Engineer: What surface does the binder cover? The target is pyroglutamyl-peptidase I: MPPAVIAAHQQEEPNASTSAVAQHPHHRPHRIFKVYVTGFGSFEGITENASFHVAAHLPSTLDKKYTSHASDAIKAQDLHVEITGHPTPVTVAYATVEELVPKLYEELVDVDLFVHIGVAPFDYYQVETRARRRPYGPPEGKPDGRKDVDGKWPVDNSADRAARGKVPDEVSEIVTGLDVAGICETLAGIYRDENAEGNADWEAPRVSDDAGLYLCEFILYNSMAEAVYGAGYKTGQLESKPVSDPEARPPSTSRAVFIHIPSDTEEKSLEKSVESVKRIIGAIAVQRVS

The starting design is a 90-residue minibinder: MSERLEEAMREFERMLRENPLEARRAVMKMARRHAPRLSPEVRAALAEVEARVEALPDPGGEPSKQAMFEAADEFYEHFLGAGRAMELFV

Analyst: Mostly target loops, with a hydrophobic ridge at Pro121 and Phe122, a patch around Phe43 and Tyr214, and polar ground near Glu128 and Asp210. The binder meets them with helices 2 and 4 and its C-terminal tail. All structures and binding effects here are computed predictions, not experimental findings.

Engineer: Binder Glu18, Asn19 and Ala85 make no lasting contact, and Leu88 grazes target Val119. Do E18A, N19L, A85S and L88M together hold the target more firmly?

Analyst: Yes, more firmly, by prediction, so this mutant becomes the current lead. Met88 rests against target Pro121, while the other new residues stay out of contact. Methionine's flexible reach may suit the ridge, but the mutations share the credit.

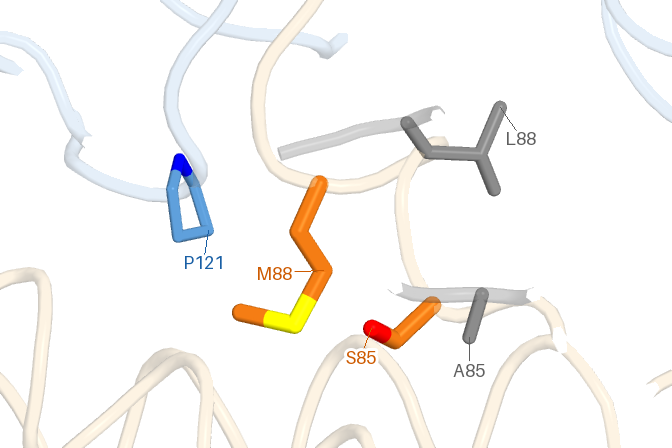
L88M and A85S with target Pro121, the old binder overlaid on the new pose; old side chains are gray, new ones orange and target residues blue. Each close-up shows one of several predicted models, with close polar atoms joined by dashes; the text goes by what most predictions agree on, which may be fewer bonds.

Engineer: Binder Lys65 hydrogen-bonds to target Gln126, Ser208 and Asp210 and pairs with Glu128. Glu74 pairs with target Lys142, Arg84 with Glu44, and Ala82 is free. How do you rate K65W, E74V, A82R and R84I for affinity?

Analyst: Negative, in the prediction. The binder moves, and the replaced residues' salt bridges vanish. Trp65 reaches target Ala120 and Pro121, but that added hydrophobic contact probably cannot repay the lost charge pairing.

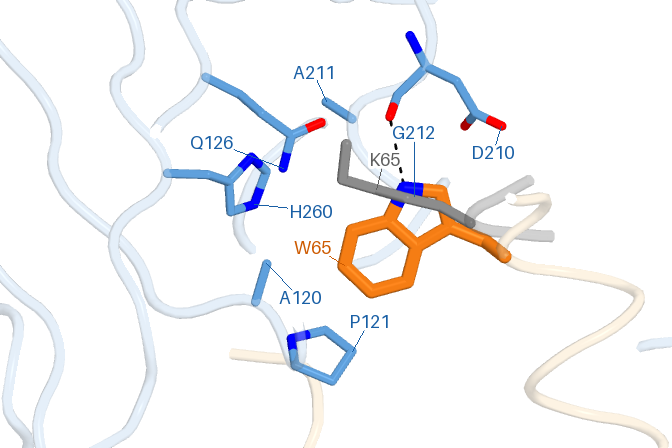
K65W with target Ala120, Pro121, Gln126, Asp210 and His260.

Engineer: Take those charged residues again, plus Phe89, which lies against target Ala120 and Pro121. Is K65E, E74W, R84F and F89P worth synthesizing for tighter binding?

Analyst: No, it is predicted to bind far worse, with no reliable placement on the target. Glu65 would plausibly be repelled by target Glu128, though any of these mutations could contribute.

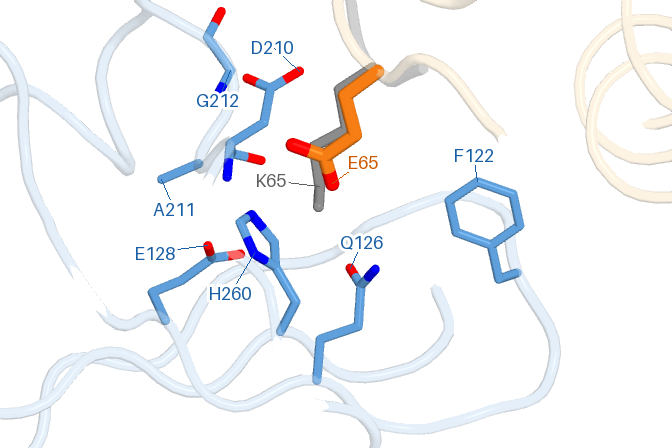
K65E overlaid on the earlier pose, with target Gln126, Glu128 and Asp210.

Engineer: Binder Ala26 sits against target Pro121 and Phe122, with Phe89 on the same ridge. Is binding enhanced by A26P with F89Y?

Analyst: No, predicted binding is diminished. Pro26 keeps alanine's contacts, but Tyr89 leaves the ridge for target Tyr214. Proline may strain helix 2, or the new hydroxyl may suit the ridge poorly.

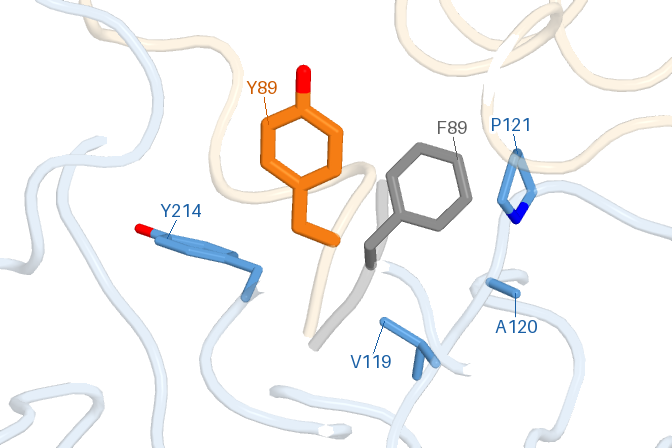
F89Y with target Val119, Ala120, Pro121 and Tyr214.

Engineer: In the tail, Glu87 leans on target Phe43. Where does E87D, combined with A26L at the ridge, stand against the current lead?

Analyst: Behind it, as modelled. The shorter Asp87 only brushes Phe43. Leu26 trades Pro121 for target Tyr124, and binder Lys29 loses its salt bridge to Asp264. Leucine may crowd the ridge, but the effects aren't separable.

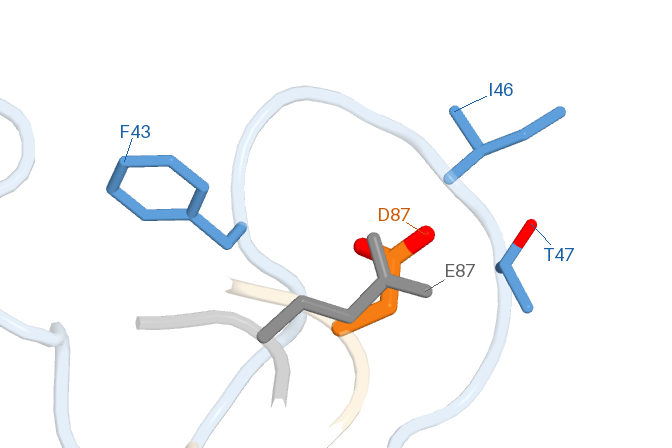
E87D with target Phe43, Ile46 and Thr47.

Engineer: Lys65 occupies its polar site, Glu74 and Glu77 pair with target Lys142, and Met88 touches Pro121. Up, down or flat after K65R, E74G, E77W and M88L?

Analyst: Far down, by prediction, and no dependable binding arrangement emerges. Arginine preserves the charge at 65, but its broader tip may not fit. Removing the acids facing Lys142, or changing Met88, could matter as much.

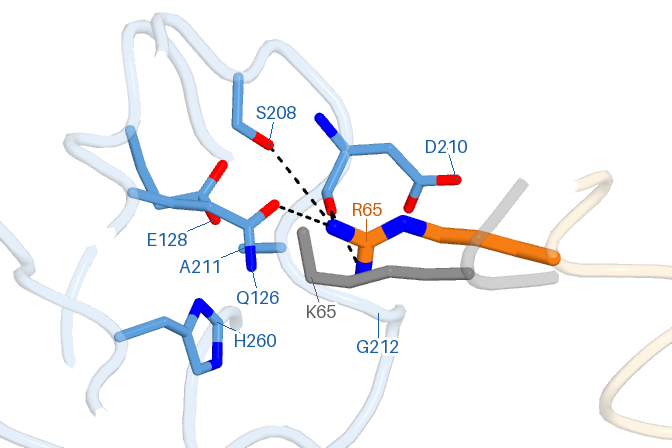
K65R with target Gln126, Glu128, Ser208 and Asp210.

Engineer: Binder Ala23 skims target Phe122, while Gln66 hydrogen-bonds to Arg146, Asp210 and the Gly212 backbone. Would A23L with Q66F give a firmer hold?

Analyst: No, a looser one is expected. Leu23 gains contact with Phe122, but Phe66 finds no lasting partner, and neighboring Lys65 loses its Glu128 salt bridge. A phenyl ring cannot replace the amide's hydrogen bonds, which may explain the decline.

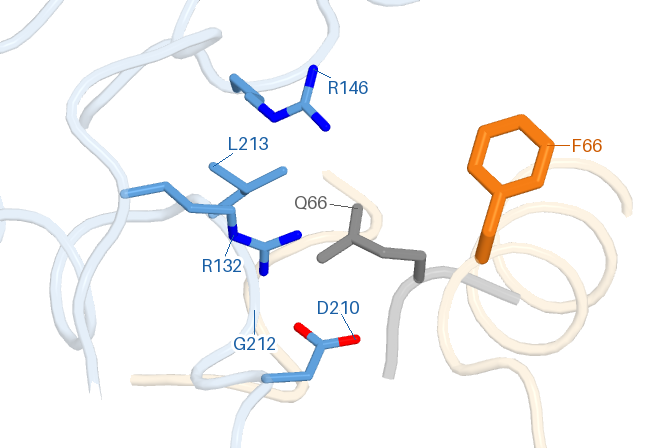
Q66F with target Arg146, Asp210, Gly212 and Leu213.

Engineer: Back to Ala26, against target Pro121 and Phe122. Is A26G alone positive, negative or null?

Analyst: Strongly positive in the prediction, and it is carried into the current lead. Gly26 itself hardly meets Pro121, but binder Lys29 now reaches that residue and Phe89 reaches Phe122. Glycine usually costs helix stability, yet removing the methyl seems to let its neighbors settle around the ridge. That fits the poorer mutants with proline or leucine here.

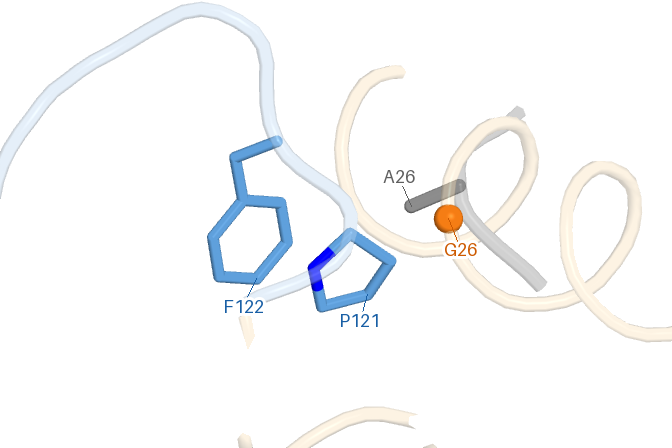
A26G with target Pro121 and Phe122.

Engineer: Phe69, on helix 4, covers target Gly212. Is F69N worth making?

Analyst: No, it probably binds worse, going by the prediction. Asn69 only grazes Gly212 and Arg146, and binder Gln66 loses its hydrogen bonds to both. The ring likely covers exposed backbone and steadies Gln66.

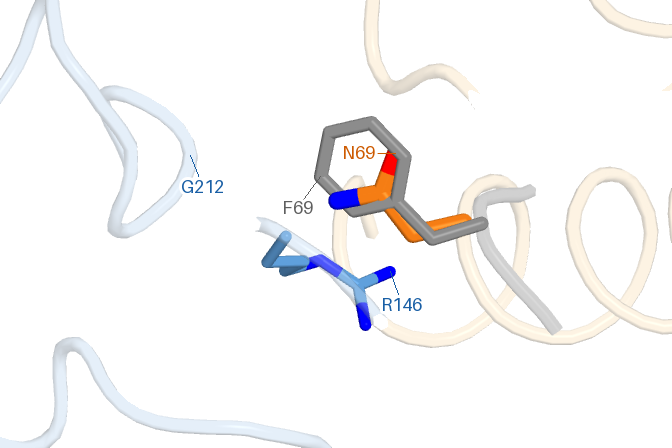
F69N with target Arg146 and Gly212.

Engineer: Binder Glu22 touches target Tyr124 and pairs with Arg206, and Met88 rests on Pro121. Does E22D with M88L enhance binding?

Analyst: No, computed binding is greatly diminished. Both new residues keep their predecessors' partners, so their own contacts don't explain it. Elsewhere, binder Lys29 loses Pro121, Phe69 loses Gly212 and Asp73 slips against Lys142, suggesting a subtly different fit.

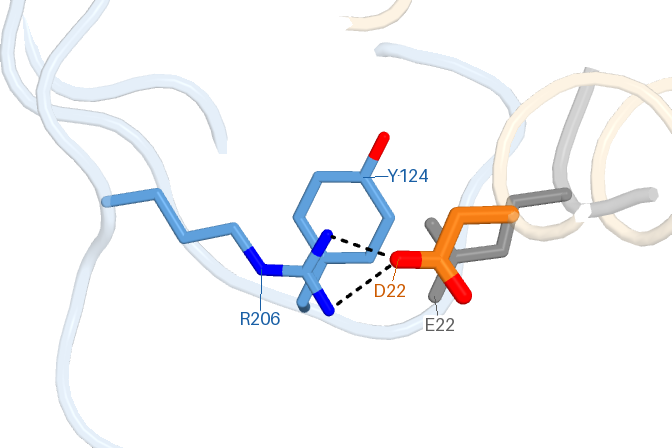
E22D with target Tyr124 and Arg206.

Engineer: Met9, in helix 1, has no lasting target contact. Where does M9L stand when combined with E22D, beside target Tyr124 and Arg206?

Analyst: About level with the current lead, by prediction, so it isn't adopted. Leu9 stays off the interface, and Asp22 apparently has enough reach to keep both partners.

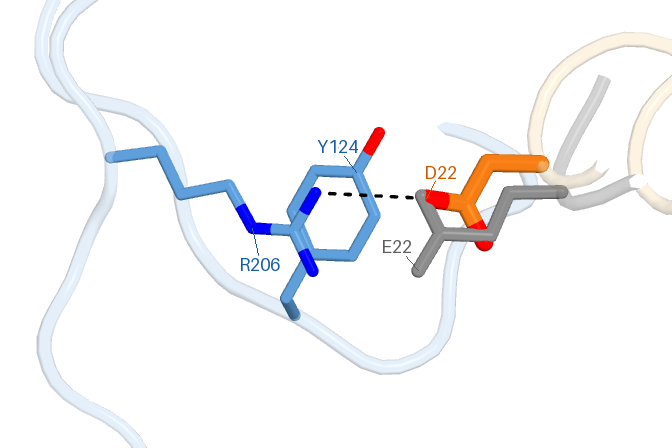
E22D with target Tyr124 and Arg206.

Engineer: Gln66 hydrogen-bonds to target Arg146 and Gly212, and Glu74 now just brushes Lys142. Up, down or flat after Q66R and E74H?

Analyst: Sharply down, as modelled. Arg66 loses those hydrogen bonds, while His74 remains marginal. A positive charge beside target Arg146 may be unfavorable, and as with phenylalanine, the amide's bonding goes unreplaced.

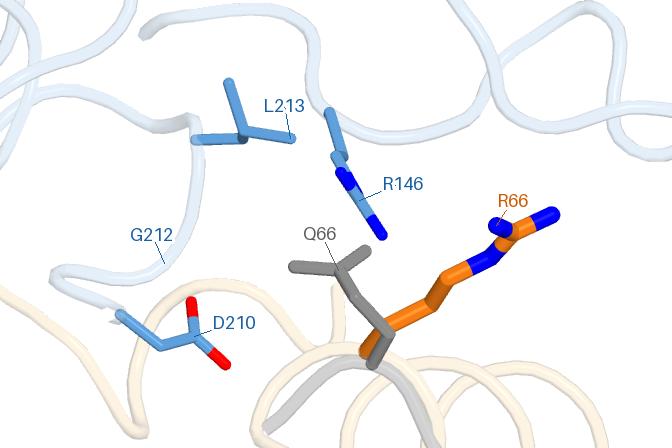
Q66R with target Arg146, Asp210, Gly212 and Leu213.

Engineer: Does E22D by itself, at that Tyr124 and Arg206 contact, hold the target more firmly?

Analyst: No, about as firmly in the prediction, and the current lead stays. The contacts persist, so either acid seems to serve. This points to M88L as the likely cause of the earlier pair's large drop, perhaps because branched leucine fits less readily than methionine.

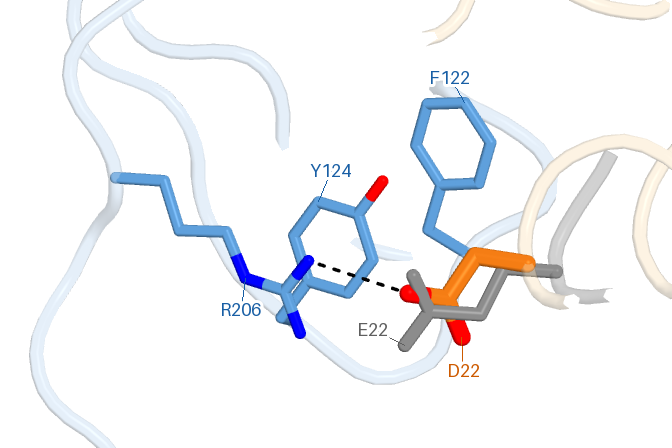
E22D with target Phe122, Tyr124 and Arg206.

Engineer: Binder Lys29 touches target Pro121 and pairs with Asp264, Arg33 lies against Gly45, Lys65 pairs with Glu128, and Phe89 covers the ridge. How do K29M, R33Y, K65E and F89W rate?

Analyst: Strongly negative, by prediction, with no trustworthy docked position. Stripping positive charge from a binder facing acidic residues is a plausible cause, although tryptophan's bulk could also interfere.

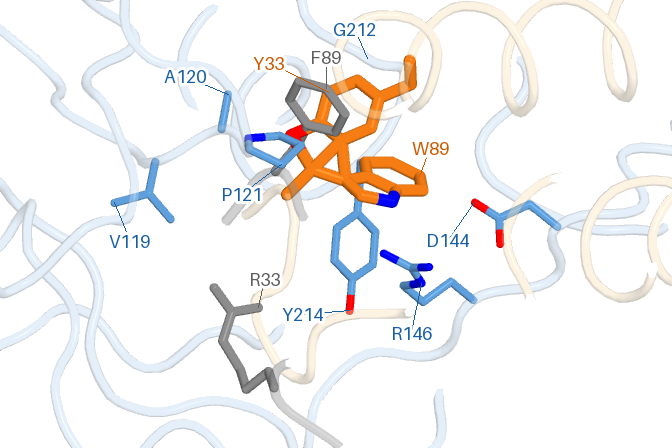
F89W and R33Y with target Val119, Ala120, Pro121, Arg146 and Tyr214.

Engineer: Phe79, in helix 4, makes no lasting target contact, and Met88 lies on Pro121. Is F79V with M88L worth synthesizing?

Analyst: No, it is expected to bind far worse. The binder repositions, Leu88 moves to target Phe43, and binder Asp73 and Glu77 lose contacts with Lys142. M88L is again suspect, leaving valine's own effect unclear.

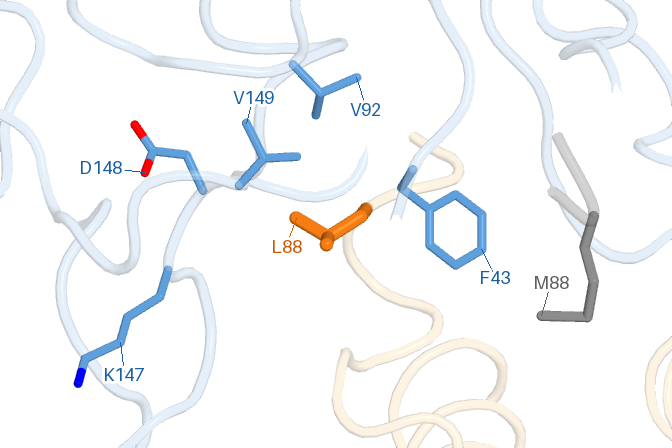
M88L with target Phe43, Val92 and Lys147, the old binder overlaid on the new pose.

Engineer: Glu22 pairs with target Arg206, and Phe79 is off the interface. Is binding enhanced by E22D with F79I?

Analyst: Yes, predicted binding is enhanced, and this becomes the current lead. Asp22 keeps its partners and Ile79 stays out of contact, while binder Met30 gains target Pro121 and Arg84 hydrogen-bonds to the Lys147 backbone. Since E22D alone is neutral, F79I probably helps, perhaps through the binder's internal packing, but it is never assessed alone.

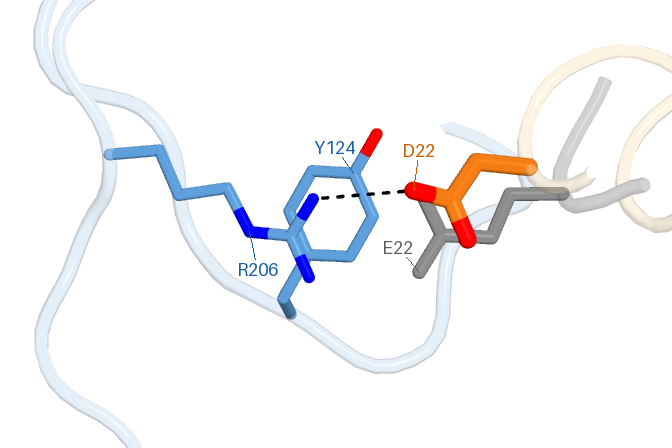
E22D with target Tyr124 and Arg206.

Engineer: Which design is best overall?

Analyst: That one, carrying E18A, N19L, E22D, A26G, F79I, A85S and L88M. It is predicted to bind far better than the start, with a confidently modelled interface: MSERLEEAMREFERMLRALPLDARRGVMKMARRHAPRLSPEVRAALAEVEARVEALPDPGGEPSKQAMFEAADEFYEHILGAGRSMEMFV

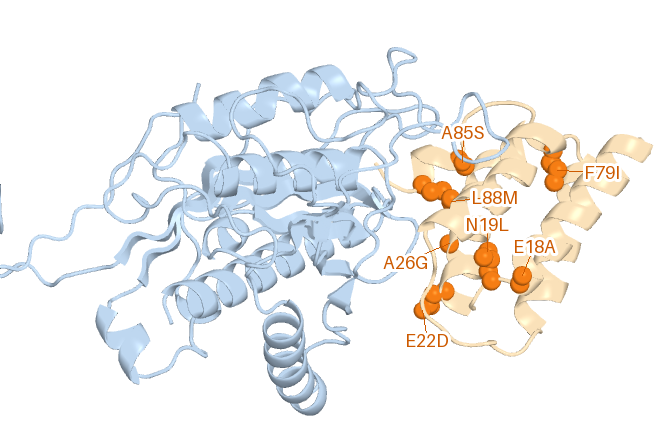
The final complex, with the target pale blue, the binder pale orange and side chains that differ from the start as orange spheres.

Engineer: What does this target want from a binder?

Analyst: At the target's Pro121 and Phe122 ridge, the predictions favor room: glycine at binder position 26, surrounded by Lys29, Met30, Met88 and Phe89. Near target Glu128 and Asp210 they favor Lys65, with Gln66's amide and Phe69's ring beside Gly212. They also favor complementary charges, with either acid at 22 for target Arg206, Asp73 and Glu77 for Lys142, Lys29 and Arg33 for Asp264, and Arg84 for Glu44. The tail's Met86, Glu87 and Val90 cover target Phe43, and isoleucine at 79 may help indirectly.

The predictions disfavor a small polar residue at 69 and, by inference, leucine at 88. Bulk at 26 and replacements for Lys65, Gln66 or Phe89 also look best avoided, though those appear only alongside other mutations.